Q: What is the target, and where does the binder sit?

A: It is an orphan protein from Alteromonadales. The site comprises beta strands and neighbouring loops, where a 75-residue minibinder is modelled with its first strand paired to the target's backbone and its first helix alongside.

Q: Here is the target sequence: MFRYNFQVLLISIIGMPFIASAQDDKLCEHLISFASKSKVGIPLKVKLINDWANLSKTCEHNEAEEGKEFCNYLIKNTSTEFMNINLSRVLSCSVNDFNLGSVHLNKISGEFSVFERPSLNQDIILNINFSIGDDVTKDFIEIKAEIEPVE

And here is the starting binder: SAEAQARALAEQLVEAAREAAKHARLIELEPEEDFPDLGVTLELSVRAVKTPTGDGGYEITVDYSIRITPTDGDQ

Co-folded model of the target and the binder:
């Protein structure tokens, strides 16, 4: 990606922390551990919700213990103020080295549906749904892991 | 120009989605970005899909739309 501005290139040359990929983020380890415990017919789901007006986060999960553990991690280890940074981390973990670049994502929604992620069983589908900056809906990032029934 | 800068950013996101689709089967992004210093708003919709071909390979199809409008009523 040599067409990036030279400031990004200089940072990469000078600093080791700026060379580290998203795969070195501990969030990726926790996301993979969560998703890998998927069971047929019982999806695992967490939803990180940010209330920027009150500088607070909540994390909803289904009844599985794996969701509770991942939610505890997300609450402690993600930004309360900058949901776009949290989104960038989650997307990069879900699709290796995916990078939104220098975009200041004040308003964005979307869905990633990931199959065949190298560190997961091929049967596991990782779905990321997100909405940031909507006038009506609080910012959220939803992470769901499931195995489709064979039938 | 302001429109050219917003379009360049949108095209960068489209290419990022195309590249990401190599490692996923569906990438959908609908960013809306205000550029108050430039006086424009970007609305982008991108859908990148990885589809298997009959020969063991795959194709990536990208459908996108870019809309750039004035942010306020200075027109």
């Amino acid at each position: 990606m040599f067409r990036y501005n030279f400031q990004v290139l200089l940072i990469s040359i000078i600093g080791m922390p700026f060379i580290a990929s998203a795969q070195d983020d501990k969030l990726c380890e926790h996301l993979i551990s969560f998703a890998s415990k998927s069971k047929v017919g019982i999806p695992l789901k967490v939803k990180l919700i940010n209330d920027w007006a009150n500088l607070s986060k909540t994390c909803e999960h289904n009844e599985a213990e794996e969701g509770k553990e991942f939610c505890n991690y997300l609450i402690k280890n993600t930004s309360t103020e900058f949901m776009n940074i949290n989104l960038s981390r989650v997307l990069s973990c879900s699709v290796n080295d995916f990078n939104l670049g220098s975009v200041h994502l004040n308003k964005i929604s979307g869905e990633f549906s990931v199959f065949e992620r190298p560190s997961l069983n091929q049967d596991i589908i990782l779905n990321i749904n997100f909405s940031i900056g909507d006038d009506v809906t609080k910012d959220f990032i939803e992470i769901k892991a499931e195995i489709e029934p064979v039938e | 120009s302001a429109e050219a800068q917003a379009r360049a950013l949108a095209e960068q996101l489209v290419e990022a989605a195309r590249e990401a689709a190599k490692h996923a089967r569906l990438i959908e992004l609908e960013p809306e970005e205000d550029f108050p210093d430039l006086g424009v708003t970007l609305e982008l919709s991108v859908r990148a899909v990885k589809t298997p071909t009959g020969d063991g390979g795959y194709e990536i199809t990208v459908d996108y739309s870019i809309r750039i409008t004035p942010t306020d009523g200075d027109q």

What are the outcomes based on?

A: Structures and binding outcomes alike are computed, with no experiment behind them. Each mutant is compared with the parent sequence, the best binder up to that point.

Q: What does L to M at position 13 do?

A: It is predicted to be tolerated. In the binder's first helix, methionine rests against target V103 just as leucine does, and binder E33 adds a hydrogen bond to the backbone of target H104. With no net benefit, the parent sequence stays.

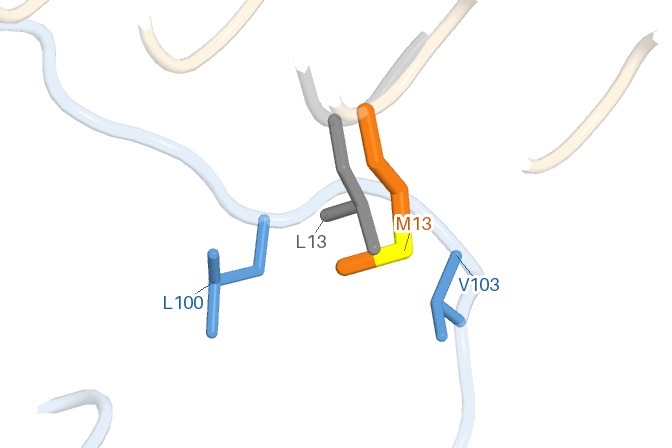
L to M at position 13 near target L100 and V103, with the old side chain gray, the new one orange and target residues blue. Dashes in these pictures mark polar contacts in a single prediction; the text counts only contacts that most of the models share.

Q: And A to G at position 24?

A: Computed binding goes down sharply. This binder loop alanine touches target V114, and the mutant has no reliable placement on the target. Glycine removes the methyl group and loosens the backbone, either of which could unsettle the adjoining strand.

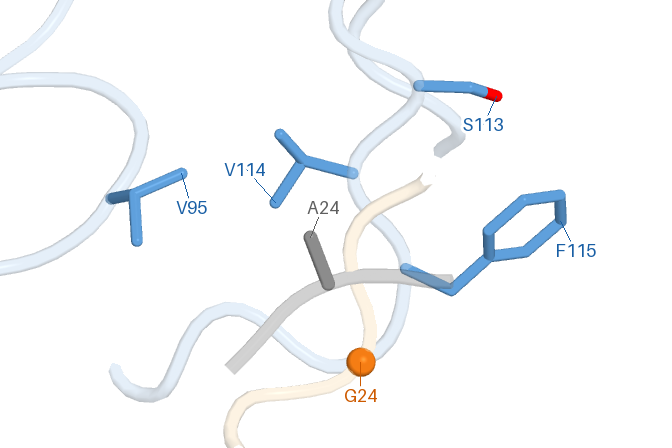
A to G at position 24, overlaid on the parent pose, with target V95, S113, V114 and F115.

Q: What about L to D at position 13?

A: This is predicted to be severely damaging, and no dependable bound structure emerges. Since leucine and methionine both suit target V103, the likely problem is a short, charged side chain facing a nonpolar surface.

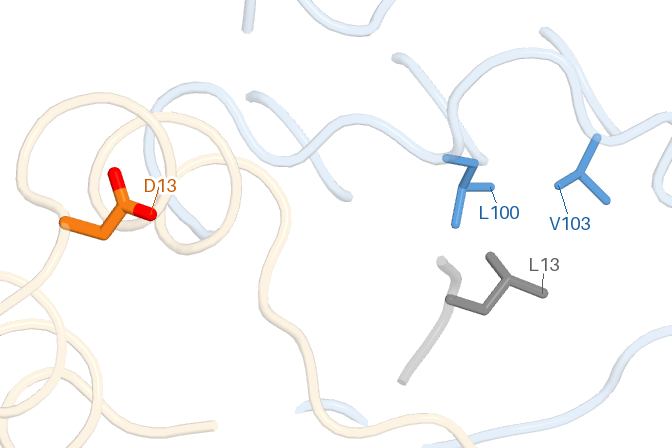
L to D at position 13, overlaid on the parent pose, with target L100 and V103.

Q: How does A to M at position 20 fare?

A: It is predicted to weaken binding. The helix alanine touches target F98, while methionine also reaches target V95 and F112. More contact need not mean a better fit, and the extra bulk may keep the helix from settling.

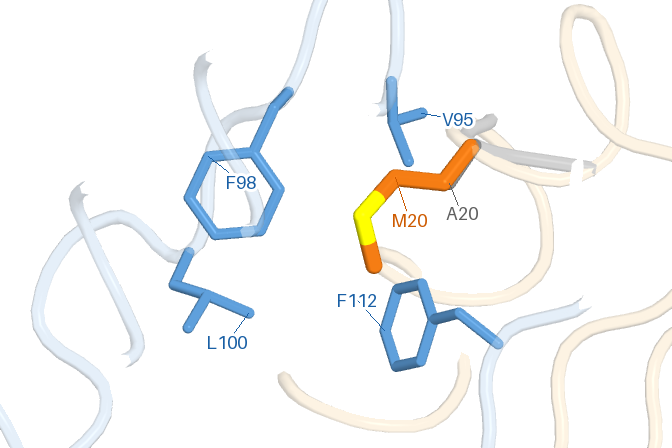
A to M at position 20, with target V95, F98, L100 and F112.

Q: What happens with K to R at position 50?

A: Computed binding goes up greatly, and this mutant becomes the parent sequence. Lysine, on the binder's second strand, only grazes target E116. Arginine forms a salt bridge with it and lies against target F115, probably because its broad, flat charged group suits both a carboxylate and an aromatic ring. Elsewhere, binder L13 reaches target L100, binder H23 pairs its backbone with target F115, and binder R25 gains a salt bridge to target E148.

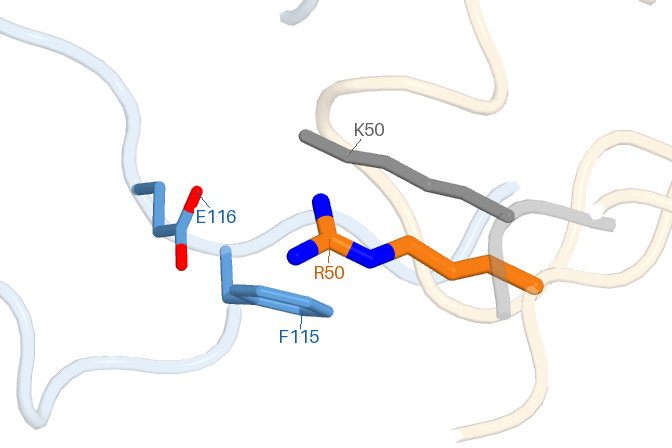
K to R at position 50, with target F115 and E116.

Q: And L to T at position 26?

A: The mutation is predicted to be damaging. Threonine keeps the strand's backbone hydrogen bond to target S113 but loses leucine's packing against target E111, and binder L13 parts from target L100. Threonine generally suits strands, but seems too short to cover its neighbour here.

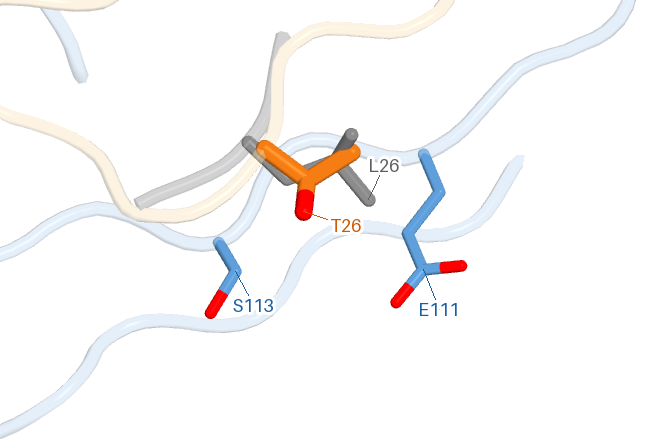
L to T at position 26, with target E111 and S113.

Q: What does L to M at position 9 do?

A: Computed binding holds steady, so leucine stays. Both side chains reach from the helix to target V103, apparently offering equivalent nonpolar contact.

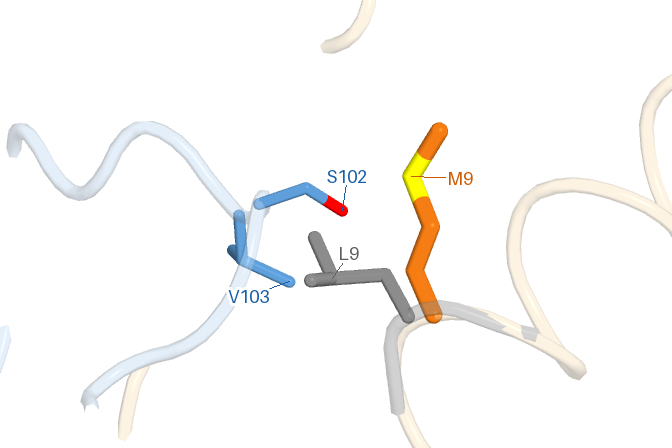
L to M at position 9, with target S102 and V103.

Q: How about E to F at position 19?

A: It is predicted to weaken binding. Neither residue at this helix position touches the target consistently. Binder L13 loses its contact with target L100, but the contacts offer no direct explanation.

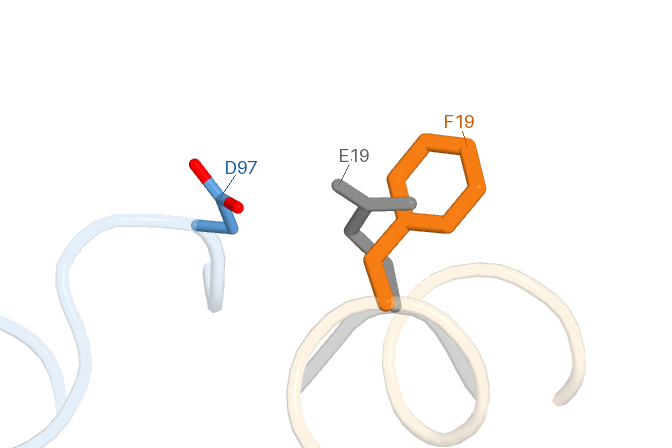
E to F at position 19 near target D97, with the parent overlaid on the mutant's pose.

Q: What does A to M at position 20 do with binder R50 present?

A: Computed binding goes down again. Methionine once more extends beyond target F98 to V95 and F112. Binder R25 gains contact with target S113, but binder A16 leaves target F98 and binder H23 loses its backbone bond to target F115. That pattern suggests a bulky residue displacing the helix.

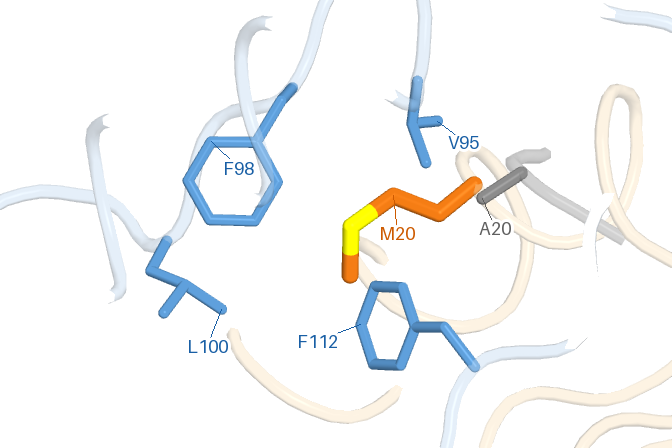
A to M at position 20, beside target V95, F98, L100 and F112.

Q: And E to V at position 33?

A: This is predicted to be advantageous, and it is carried forward. Glutamate lies against target L105, whereas valine only brushes target H104 and L105. The benefit may come from next door, where binder E32 gains packing and hydrogen bonds with target N106, including one between backbones. Valine's preference for strands could encourage that pairing. Meanwhile, binder L29 loses contact with target F112.

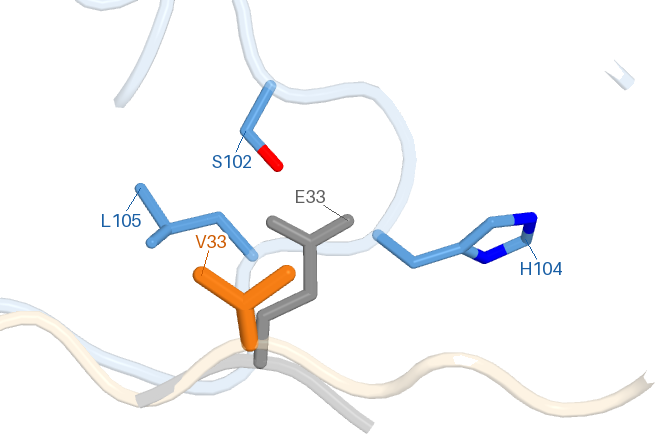
E to V at position 33 near target S102, H104 and L105, with the parent overlaid on the mutant's pose.

Q: What about Q to N at position 5?

A: It is predicted to be tolerated, and is not kept. Neither amide makes lasting contact with the target from this part of the helix.

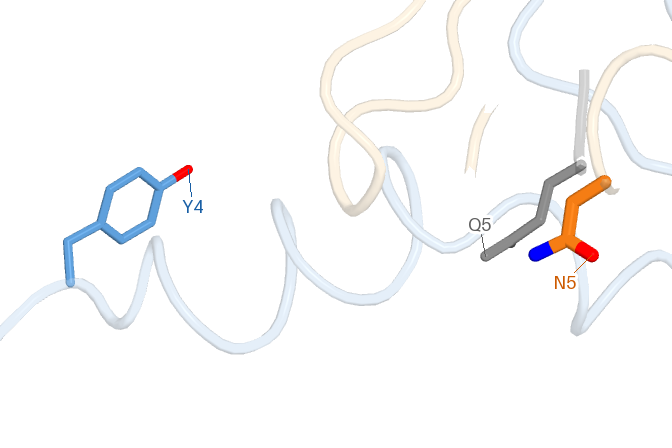
Q to N at position 5, with target Y4.

Q: How does L to V at position 9 fare?

A: Computed binding is essentially unchanged, and the parent sequence stays. Binder L9 now has no stable target contact, and valine only skims target V103, so there seems little to lose by shortening it. Binder L29 loses contact with target I108 at no evident cost.

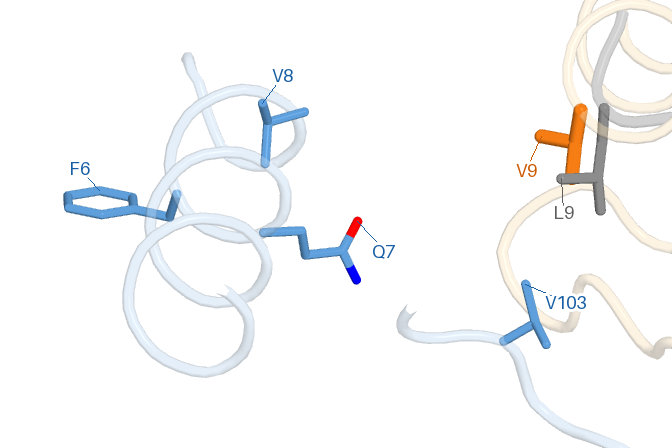
L to V at position 9, with target F6, Q7, V8 and V103.

Q: And L to Y at position 9?

A: This mutation is predicted to strengthen binding, and it joins the parent sequence. Where leucine has no steady partner, tyrosine rests on target V103 and hydrogen bonds to the backbone of target L100. Its reach and hydroxyl group plausibly supply what methionine and valine cannot. Binder H23 also gains a hydrogen bond to target E116, while binder D34 loses packing against target N106.

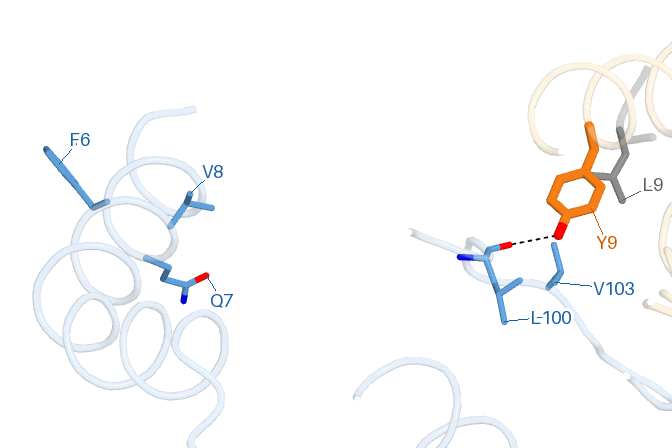
L to Y at position 9, with target F6, Q7, V8, L100 and V103.

Q: What does P to M at position 31 do?

A: It is predicted to be neutral, so proline remains. Methionine keeps this strand position's contact with target I108 and adds target L105, and binder R25 reaches target I125. Losses may offset this, as binder L13 leaves target L100 and binder E32 gives up a hydrogen bond to target N106.

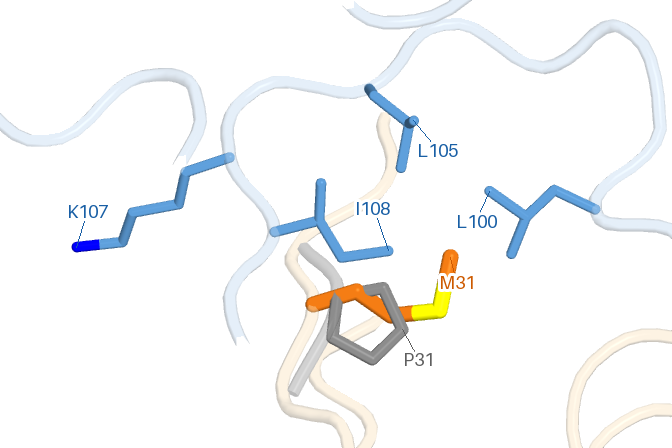
P to M at position 31 near target L100, L105, K107 and I108, with the parent overlaid on the mutant's pose.

Q: How about A to V at position 24?

A: Computed binding goes down. Valine retains target V114 and adds target V95, and binder L29 gains target F130, so lost contacts are not the explanation. With glycine also unfavorable, this loop may need alanine's particular size and backbone preferences.

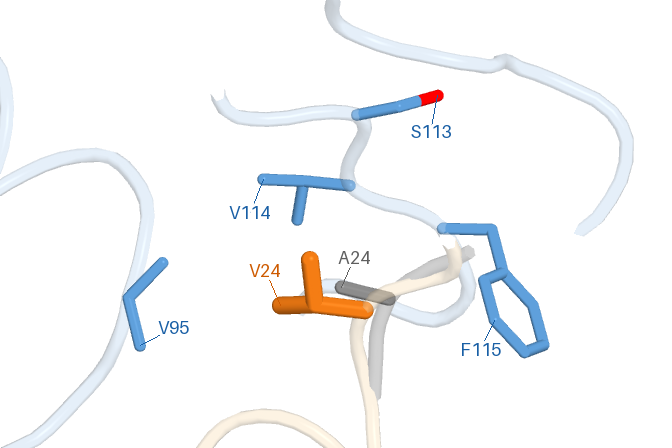
A to V at position 24, with target V95, S113, V114 and F115.

Q: What happens with H to M at position 23?

A: It is predicted to be tolerated, without being adopted. At the helix end, methionine keeps the backbone bond to target F115. It trades histidine's hydrogen bond to target E116 for one between their backbones, and lies against target V95, E116 and P118. The exchange appears roughly even.

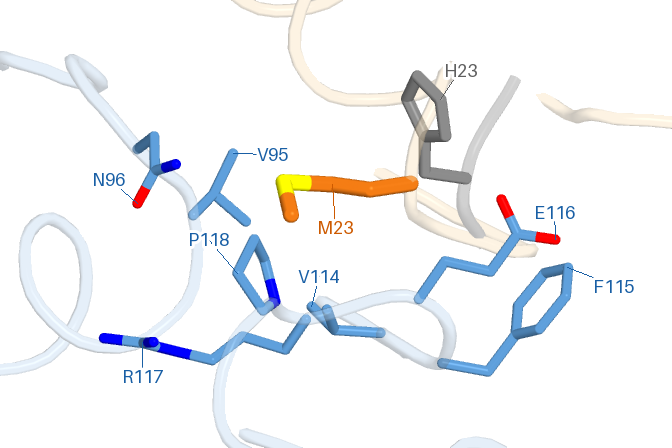
H to M at position 23, with target residues including V95, F115, E116 and P118.

Q: And E to L at position 32?

A: Computed binding stays level, and glutamate is retained. Leucine preserves the backbone bonds and packing with target N106 and K107. The additional hydrogen bond to target N106 disappears, as does the one from binder H23 to target E116, suggesting that both are dispensable.

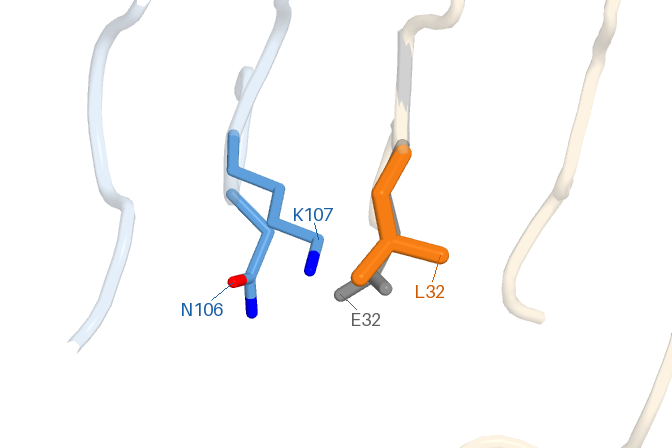
E to L at position 32, with target N106 and K107.

Q: Which design comes out best overall?

A: The one combining K to R at position 50, E to V at position 33 and L to Y at position 9. Its predicted binding is far better than the start's, and its interface is modelled with confidence. Its sequence is: SAEAQARAYAEQLVEAAREAAKHARLIELEPEVDFPDLGVTLELSVRAVRTPTGDGGYEITVDYSIRITPTDGDQ

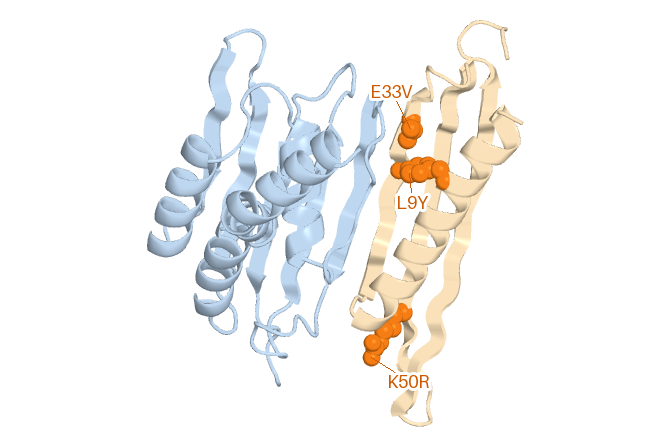
The final complex, with the target pale blue, the binder pale orange and side chains that differ from the start as orange spheres.

Q: What does this target want from a binder?

A: The predictions favor a binder strand, R25 to D34, paired along the target's backbone from S113 to H104. Within it, they prefer leucine to threonine at 26 and valine to glutamate at 33, with some freedom at 31 and 32. Binder R50 covers target F115 and pairs with target E116, making arginine there the largest predicted gain, while binder R25 pairs with target E148.

On the binder helix, they favor a nonpolar face toward target V95, F98, L100 and V103, with tyrosine at 9, leucine or methionine at 13, and a small alanine at 20. Alanine also suits loop position 24. They argue against aspartate at 13, phenylalanine at 19, methionine at 20, and glycine or valine at 24, even where the larger residue touches more of the target.